How does a binder hold a surface that is greasy in some places, charged in others, and partly bare backbone? Oily side chains need cover, charges need partners, and each hydrogen bond must replace one made with water. An Imm74 family immunity protein from unclassified Sorangiineae poses this problem across a helix, a neighboring strand and nearby loops. The binder here is a nanobody. A structure prediction model, rather than an experiment, supplies every structure and outcome that follows.

The target sequence is: MSTIRVVEVTRGHIRVQVGDRSLTIQGEGHLPAPGSPGYLIYANSIRAWDPPHQSDALDLAQKKDILTGVLRHFDAKGTHYTVEGEPT

The starting nanobody is: QVQLVESGGGLVQAGGSLRLSCAASGSTFSIERMGWYRQAPGKERELVAAIIIYLGLSYYADSVKGRFTISRDNAKNTVYLQMNSLKPEDTAVYYCAARGPFSKEYYWGQGTQVTVSS

Predicted starting complex, target first:
Amino acid sequence: MSTIRVVEVTRGHIRVQVGDRSLTIQGEGHLPAPGSPGYLIYANSIRAWDPPHQSDALDLAQKKDILTGVLRHFDAKGTHYTVEGEPT
Amino acid sequence: QVQLVESGGGLVQAGGSLRLSCAASGSTFSIERMGWYRQAPGKERELVAAIIIYLGLSYYADSVKGRFTISRDNAKNTVYLQMNSLKPEDTAVYYCAARGPFSKEYYWGQGTQVTVSS
């Protein structure tokens, strides 16, 4: 199984590398503050590989593995986050 | 408010097993995630394992994959950490943690000592 690497976190996106393919997850960064949701991760945005691999299979088990890798990355860094939705 | 009570720590020889339990009580409705962190003397607290309750997803630190299993009792708001093939490097205070959707909704147990002798 290819290692899941978070290669970029911006205010609106998380880019993930899995072997020779990448995937972009939608997100929403909020400033740290009491009551802040932190970084919102839109789990149902995990839909397809980035071009040129957009036609490659991406099943639910793979989507869950990718999400799990992202959550571990955020937890290891101590980043507050909220998962919105679920992989489909 | 949420209270977390850990149990199951102790002294074990390398290669042995322990099972930690963490029971959550109080206003548990908002909890989205429960898990375990550990802290060895002179080191930073680190994630061990966590479960996202409504998704049923579990994940692990690389150092414990294949040896530790997190599980949840759906009826009791209790999570377990089954620790197999223990190594001296696993020696630490293990803390149960629970979290809601916001930064102020972090809850911690008092910790339970796990000591693995060689």
């Amino acid at each position: 199984m290819s290692t899941i690497r978070v290669v970029e976190v911006t205010r609106g996106h998380i880019r993930v590398q899995v072997g020779d393919r990448s995937l972009t997850i939608q997100g929403e960064g909020h400033l740290p503050a009491p009551g802040s949701p932190g970084y919102l991760i839109y789990a149902n945005s995990i839909r397809a590989w980035d071009p040129p691999h957009q036609s490659d299979a991406l099943d639910l088990a793979q989507k869950k593995d990718i999400l799990t890798g992202v959550l571990r990355h955020f937890d290891a860094k101590g980043t507050h986050y909220t998962v919105e939705g679920e992989p489909t | 408010q949420v209270q977390l009570v850990e149990s199951g720590g102790g002294l074990v020889q390398a290669g042995g097993s322990l099972r930690l339990s963490c029971a959550a009580s109080g206003s548990t409705f908002s909890i989205e995630r429960m898990g375990w962190y550990r802290q060895a003397p002179g080191k930073e607290r680190e994630l061990v394992a966590a479960i996202i309750i409504y998704l049923g997803l579990s994940y692990y630190a690389d150092s414990v994959k294949g040896r530790f299993t997190i599980s949840r009792d759906n009826a009791k708001n209790t999570v377990y950490l089954q620790m197999n093939s223990l190594k001296p490097e696993d020696t630490a205070v293990y803390y149960c943690a629970a979290r809601g959707p916001f930064s102020k909704e972090y809850y911690w147990g008092q910790g339970t000592q796990v000591t693995v002798s060689s």

Residues are numbered sequentially along each chain, without an antibody numbering scheme. At the outset, the binder's CDR2 loop lies against the target's helix (Lys64 to Asp75) and the end of its strand (Tyr81 to Glu84), while CDR3 reaches the target loop around Gly35. Each round mutates the working design, meaning the best one so far.

Do E32F, Y54H and K104P together make a weaker binder? Not weaker; far stronger, the model predicts. In CDR1, the binder's Glu32 only grazes the target's Thr82, whereas Phe32 lies against Tyr81, Thr82 and Val83, a patch that plausibly suits a ring better than a charge. In CDR2, His54 trades tyrosine's hydrogen bond to the target's Val83 backbone for one to Gly85, and rests on Val83. In CDR3, position 104 moves from the target's Pro34 to His80. Nearby, the binder's Ser103 loses its bonds to the target's Ala33 and Ser36 and its packing on His80, while Phe102 gains a backbone bond with Gly35. No single mutation can claim the gain, and all three enter the working design.

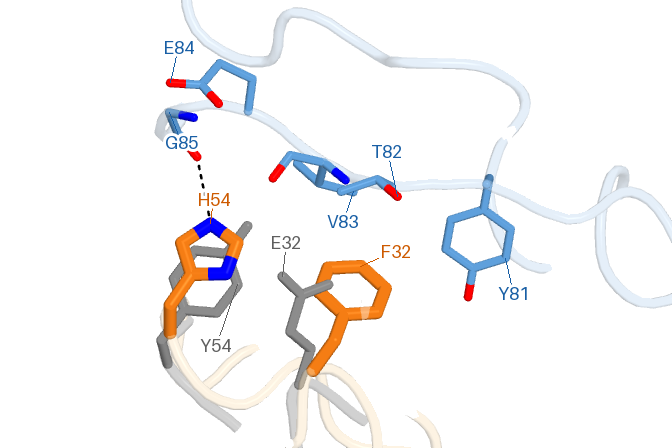
Y54H and E32F beside target residues Tyr81 to Gly85, with old side chains gray, new ones orange and the target blue. Each close-up shows one of several predicted models, with close polar atoms joined by dashes; the text follows the consensus of the predictions, so the two can differ.

Does F102P, in CDR3, leave binding better or worse? Far worse, by prediction. The binder's Phe102 covers the target's Gly35 and Pro37 and makes a backbone hydrogen bond with Gly35. With proline, the model finds no reliable arrangement of the complex. Proline lacks both the aromatic ring and a backbone NH, and it constrains the loop, any of which could matter.

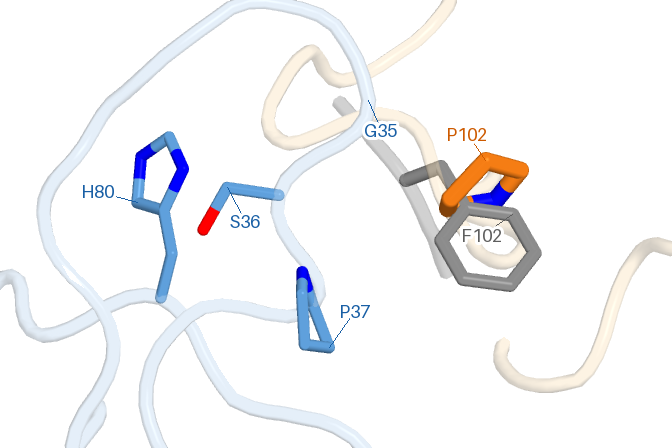
F102P beside the target's Gly35, Ser36, Pro37 and His80.

Would L55R, in CDR2, make the binder better? Probably not; it looks far worse in the model. The binder's Leu55 rests against the target's Glu86, so arginine might seem to offer a salt bridge. Yet the variant cannot be placed with confidence. Perhaps this spot needs a compact nonpolar side chain: a nearby opposite charge does not guarantee room to pair with it.

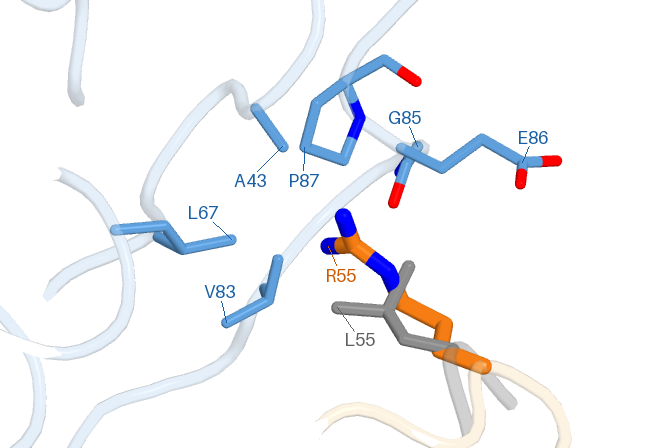
L55R laid onto the earlier pose, near the target's Leu67, Val83, Gly85 and Glu86.

Would F32A strengthen the grip? No, the predicted grip weakens sharply, and the docking becomes uncertain. Alanine's methyl group can hardly replace a ring that spans the target's Tyr81, Thr82 and Val83. Because this mutation comes alone, it is good evidence that the working design depends on bulk at binder position 32.

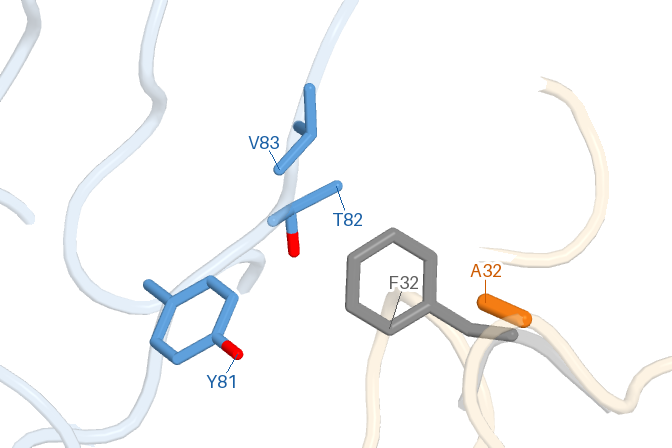
F32A beside the target's Tyr81, Thr82 and Val83.

Should a variant with F32W, L55G and Y59N bind worse than the working design? Yes, it is expected to bind far worse, with no dependable pose. It enlarges the ring on the target's strand, removes the side chain beside Glu86, and shrinks the binder's Tyr59. That CDR2 tyrosine lies across the target's Thr68, Leu71, Arg72 and Asp75 and hydrogen-bonds to Asp75 and Tyr81. Asparagine is probably too short to do the same, though the three effects cannot be separated.

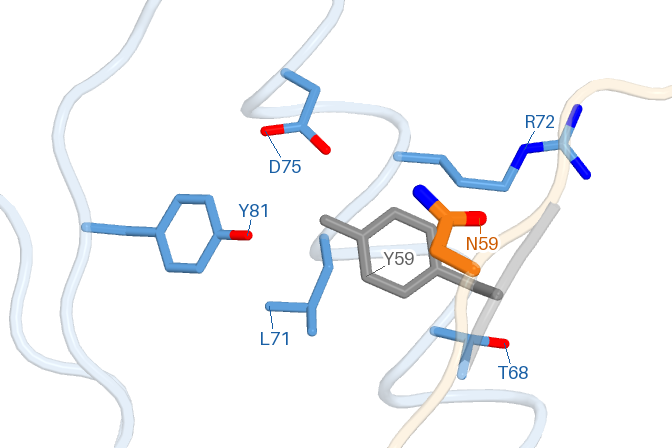
Y59N laid onto the earlier pose, with the target's Thr68, Leu71, Arg72, Asp75 and Tyr81.

If F102H were made, would binding suffer? Yes, predicted binding falls. The binder's His102 keeps the backbone bond and packing with the target's Gly35 but loses Pro37. Proline rings stack well against aromatic faces, and the smaller, more polar histidine seems a poorer cover.

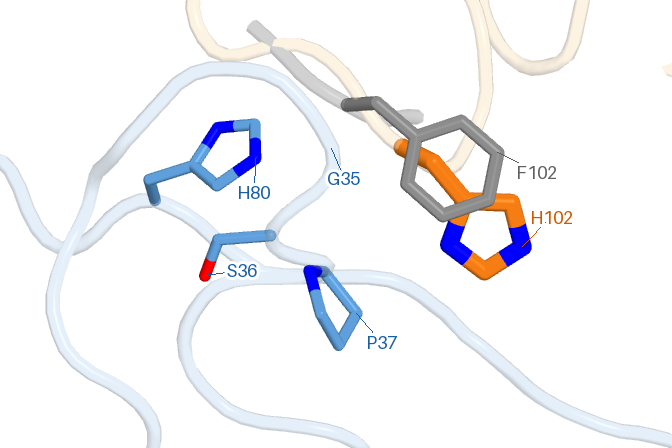
F102H beside the target's Gly35, Ser36, Pro37 and His80.

Might H54N make a weaker binder? Yes, a weaker one in the model. The binder's His54 leans on the target's Val83 and bonds to the Gly85 backbone, while Asn54 holds no lasting contact. Asparagine can form hydrogen bonds too, so the ring's reach and packing surface are probably what it lacks.

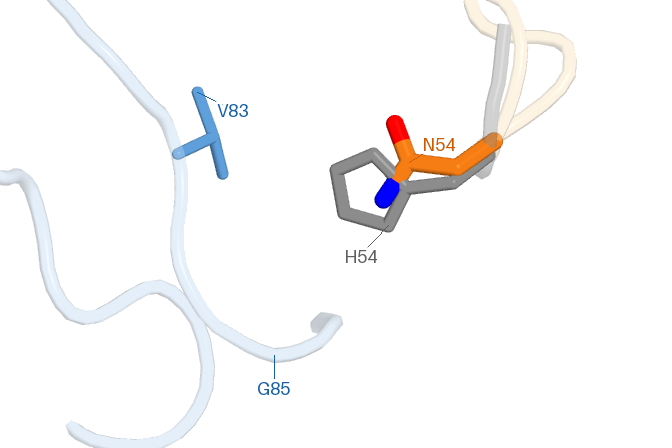
H54N beside the target's Val83 and Gly85.

Do F32W, L55V and Y59L leave binding better or worse? Worse, according to the prediction. The binder's Trp32 still covers the same three strand residues, and Val55 still meets the target's Glu86. Leu59 keeps the target's Thr68 and Leu71 but gives up Arg72, Asp75 and both hydrogen bonds. Elsewhere, the binder's Ile52 and His54 gain packing on Val83 and Gly85 respectively, and its Leu57 leaves Lys64. The missing tyrosine is the likeliest cause, although it is not isolated.

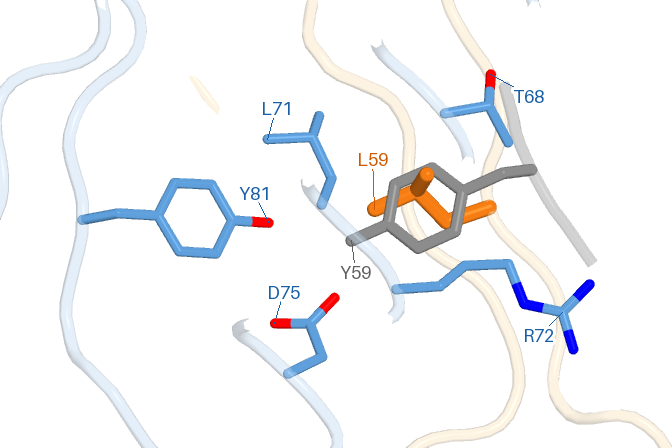
Y59L beside the target's Thr68, Leu71, Arg72, Asp75 and Tyr81.

Would R33N, R99K and F102Y make the binder better? Probably not; the computed result is far worse, and the model cannot settle on a complex. In CDR1, the binder's Arg33 forms a salt bridge with the target's Asp75 and a hydrogen bond to Tyr81. In CDR3, Arg99 bonds to the target's His80 and Tyr81 backbone. Asparagine drops the charge, and lysine keeps it without arginine's broad array of hydrogen bond donors. Either may matter, and the hydroxyl added at 102 cannot be judged here.

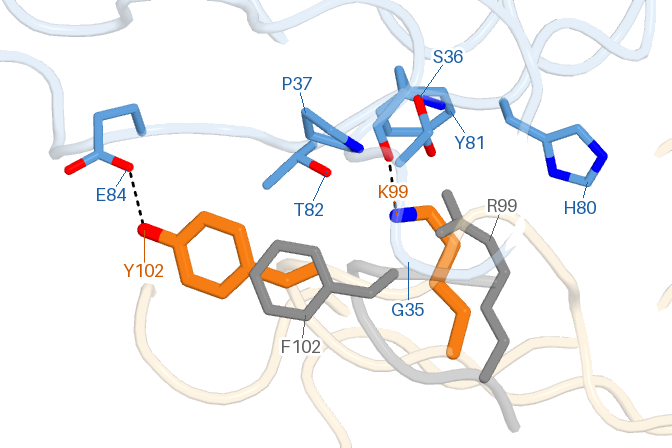
F102Y and R99K near the target's Gly35, Pro37, His80 and Tyr81.

Would P101K, in CDR3, strengthen the grip? Yes, predicted binding plainly strengthens. The binder's Pro101 offers a backbone hydrogen bond to the target's Thr82. Lys101 makes its backbone bond to His80 instead, lies along Thr82 and forms a salt bridge with Glu84. Lysine seems to fit because its hydrocarbon stem can pack while its charged tip reaches the acid. Lys101 joins the working design.

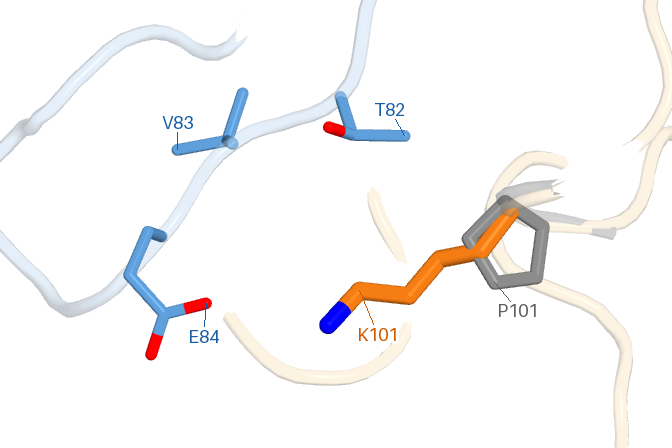
P101K beside the target's Thr82, Val83 and Glu84.

Should S103R, also in CDR3, bind worse than this new working design? No, about the same is expected. The binder's Ser103 only brushes the target's Ser36 and His80, and arginine only brushes His80. A charge without a partner appears to add little, and serine stays.

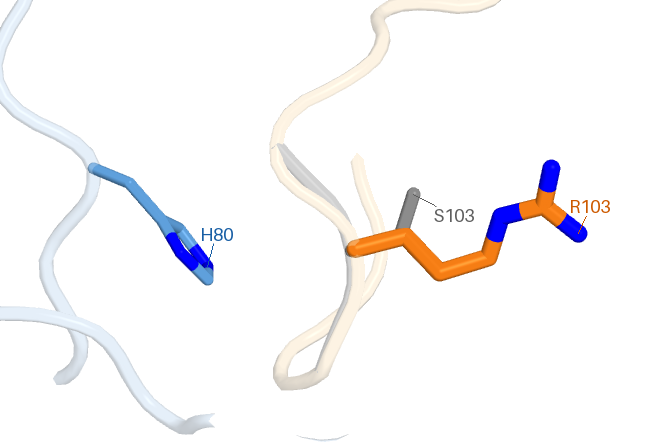
S103R beside the target's His80.

If R33A, Y59E and Y106K were made, would binding suffer? Yes, severely in the prediction, which yields no trustworthy pose. Alanine removes the binder's salt bridge to the target's Asp75, and glutamate replaces Tyr59 with a negative charge near that same acid. The binder's Tyr106, in CDR3, scarcely meets Asp75, so the first two mutations are the stronger suspects.

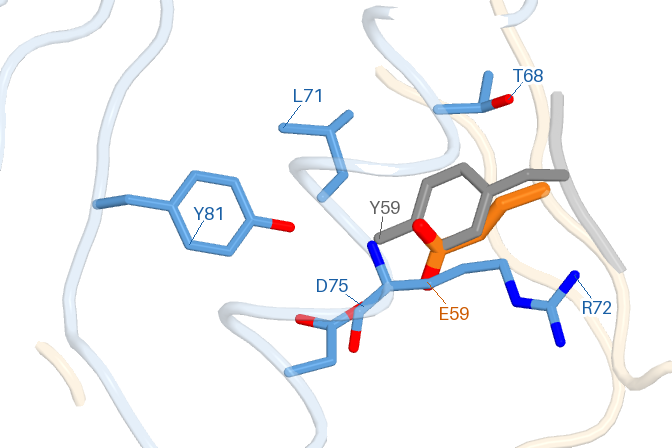
Y59E laid onto the earlier pose, with the target's Thr68, Leu71, Arg72, Asp75 and Tyr81.

Do T28I, G100D and F102Y make a weaker binder? Yes, weaker as modelled. Position 28, in CDR1, has no stable contact before or after, and position 100, in CDR3, merely skims the target's His80. Tyr102 keeps the target's Gly35 but loses Pro37. Beyond the mutated sites, the binder's Arg99 loses its bonds to His80 and Tyr81, and Phe32 slips off Val83. Replacing a flexible glycine may reshape CDR3 and disturb its neighbors.

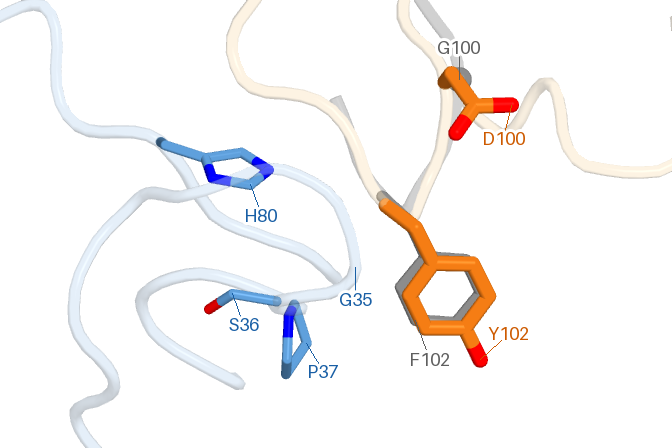
F102Y and G100D beside the target's Gly35, Ser36, Pro37 and His80.

Do T28I, F102Y and S103R leave binding better or worse? Neither; predicted binding looks about equal, and the working design stands. The binder's Ile28 stays clear of the target and Arg103 remains peripheral, while Tyr102 preserves phenylalanine's contacts with the target's Gly35 and Pro37. Tyrosine can therefore be tolerated here. That points toward G100D in the previous round, although the two variants also differ at 103.

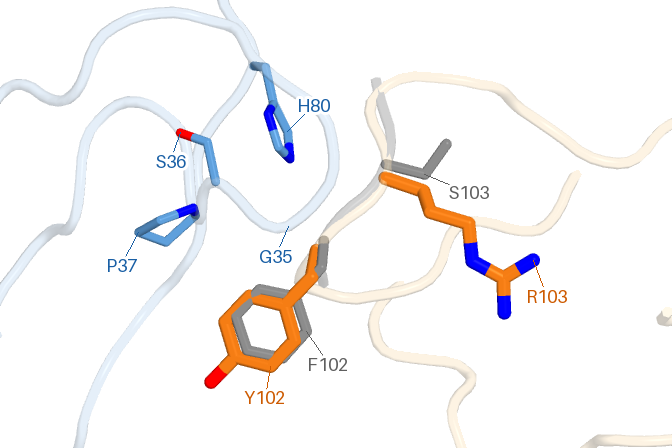
F102Y and S103R beside the target's Gly35, Ser36, Pro37 and His80.

Would H54T, Y59W and R99H make the binder better? Probably not; the model rates it far worse. By now the binder's His54 bonds to the target backbone at both Val83 and Gly85, and Thr54 keeps no steady contact. Trp59 retains the helix packing and the bond to Asp75 but loses the bond to Tyr81. His99 still touches the target's His80 without either of arginine's hydrogen bonds, and the binder's Pro104 leaves His80. Much of the packing survives, which suggests that the lost hydrogen bonds matter collectively.

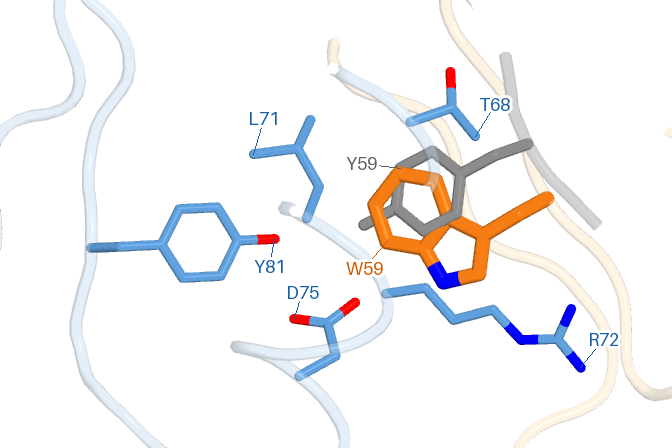
Y59W beside the target's Thr68, Leu71, Arg72, Asp75 and Tyr81.

Would Y59G, R99L and S103D strengthen the grip? No, the computed grip is far weaker, and the binder's placement becomes unreliable. Glycine removes the ring from the target's helix, and leucine's side chain cannot bond to His80 or Tyr81. Aspartate adds a charge at a position that hardly engages the target. Losing two well-connected side chains probably explains the fall, though their shares are unknown.

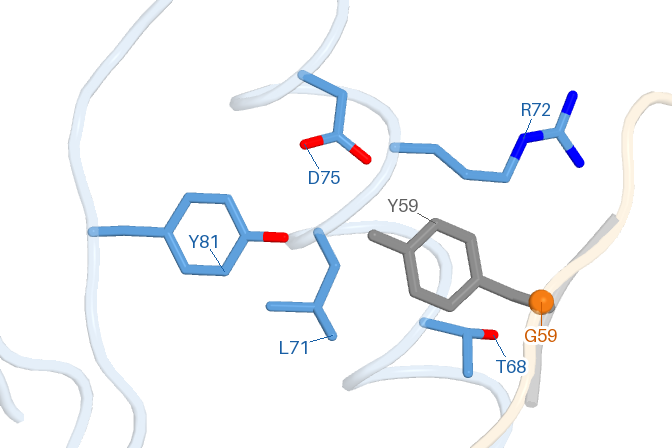
Y59G laid onto the earlier pose, with the target's Thr68, Leu71, Arg72, Asp75 and Tyr81.

The best design overall carries E32F, Y54H, P101K and K104P. It is predicted to bind far better than the start, with a confidently modelled interface.

Its sequence is: QVQLVESGGGLVQAGGSLRLSCAASGSTFSIFRMGWYRQAPGKERELVAAIIIHLGLSYYADSVKGRFTISRDNAKNTVYLQMNSLKPEDTAVYYCAARGKFSPEYYWGQGTQVTVSS

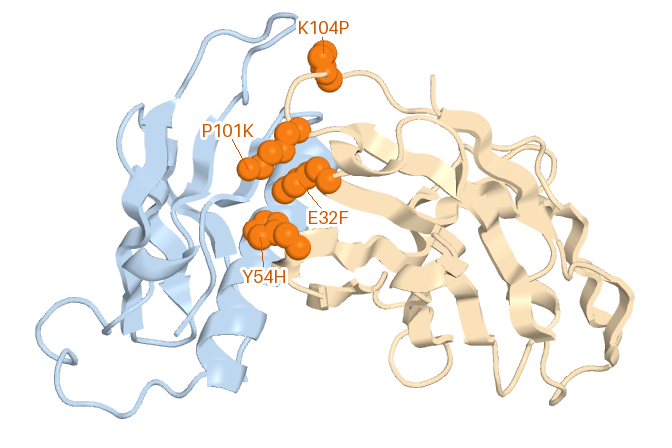
The final complex, with the target pale blue, the binder pale orange and side chains that differ from the start as orange spheres.

What, then, does this target want from a binder? Along its strand, the predictions favor an aromatic ring at binder position 32 over Tyr81 to Val83, histidine at 54 against the Val83 and Gly85 backbone, and lysine at 101 reaching Glu84. They favor a compact nonpolar residue such as leucine at 55, and phenylalanine or tyrosine at 102 over the target's Gly35 and Pro37.

They also favor keeping the binder's Tyr59 across the helix, Arg33 paired with the target's Asp75, and Arg99 bonded to His80 and Tyr81, although these three are only ever mutated alongside others. Positions 28 and 103 look more forgiving. The predictions count against shrinking the rings, arginine at 55, proline or histidine at 102 and, less certainly, aspartate in place of Gly100. The side chains they favor most often pack against the target and make a polar bond at the same time.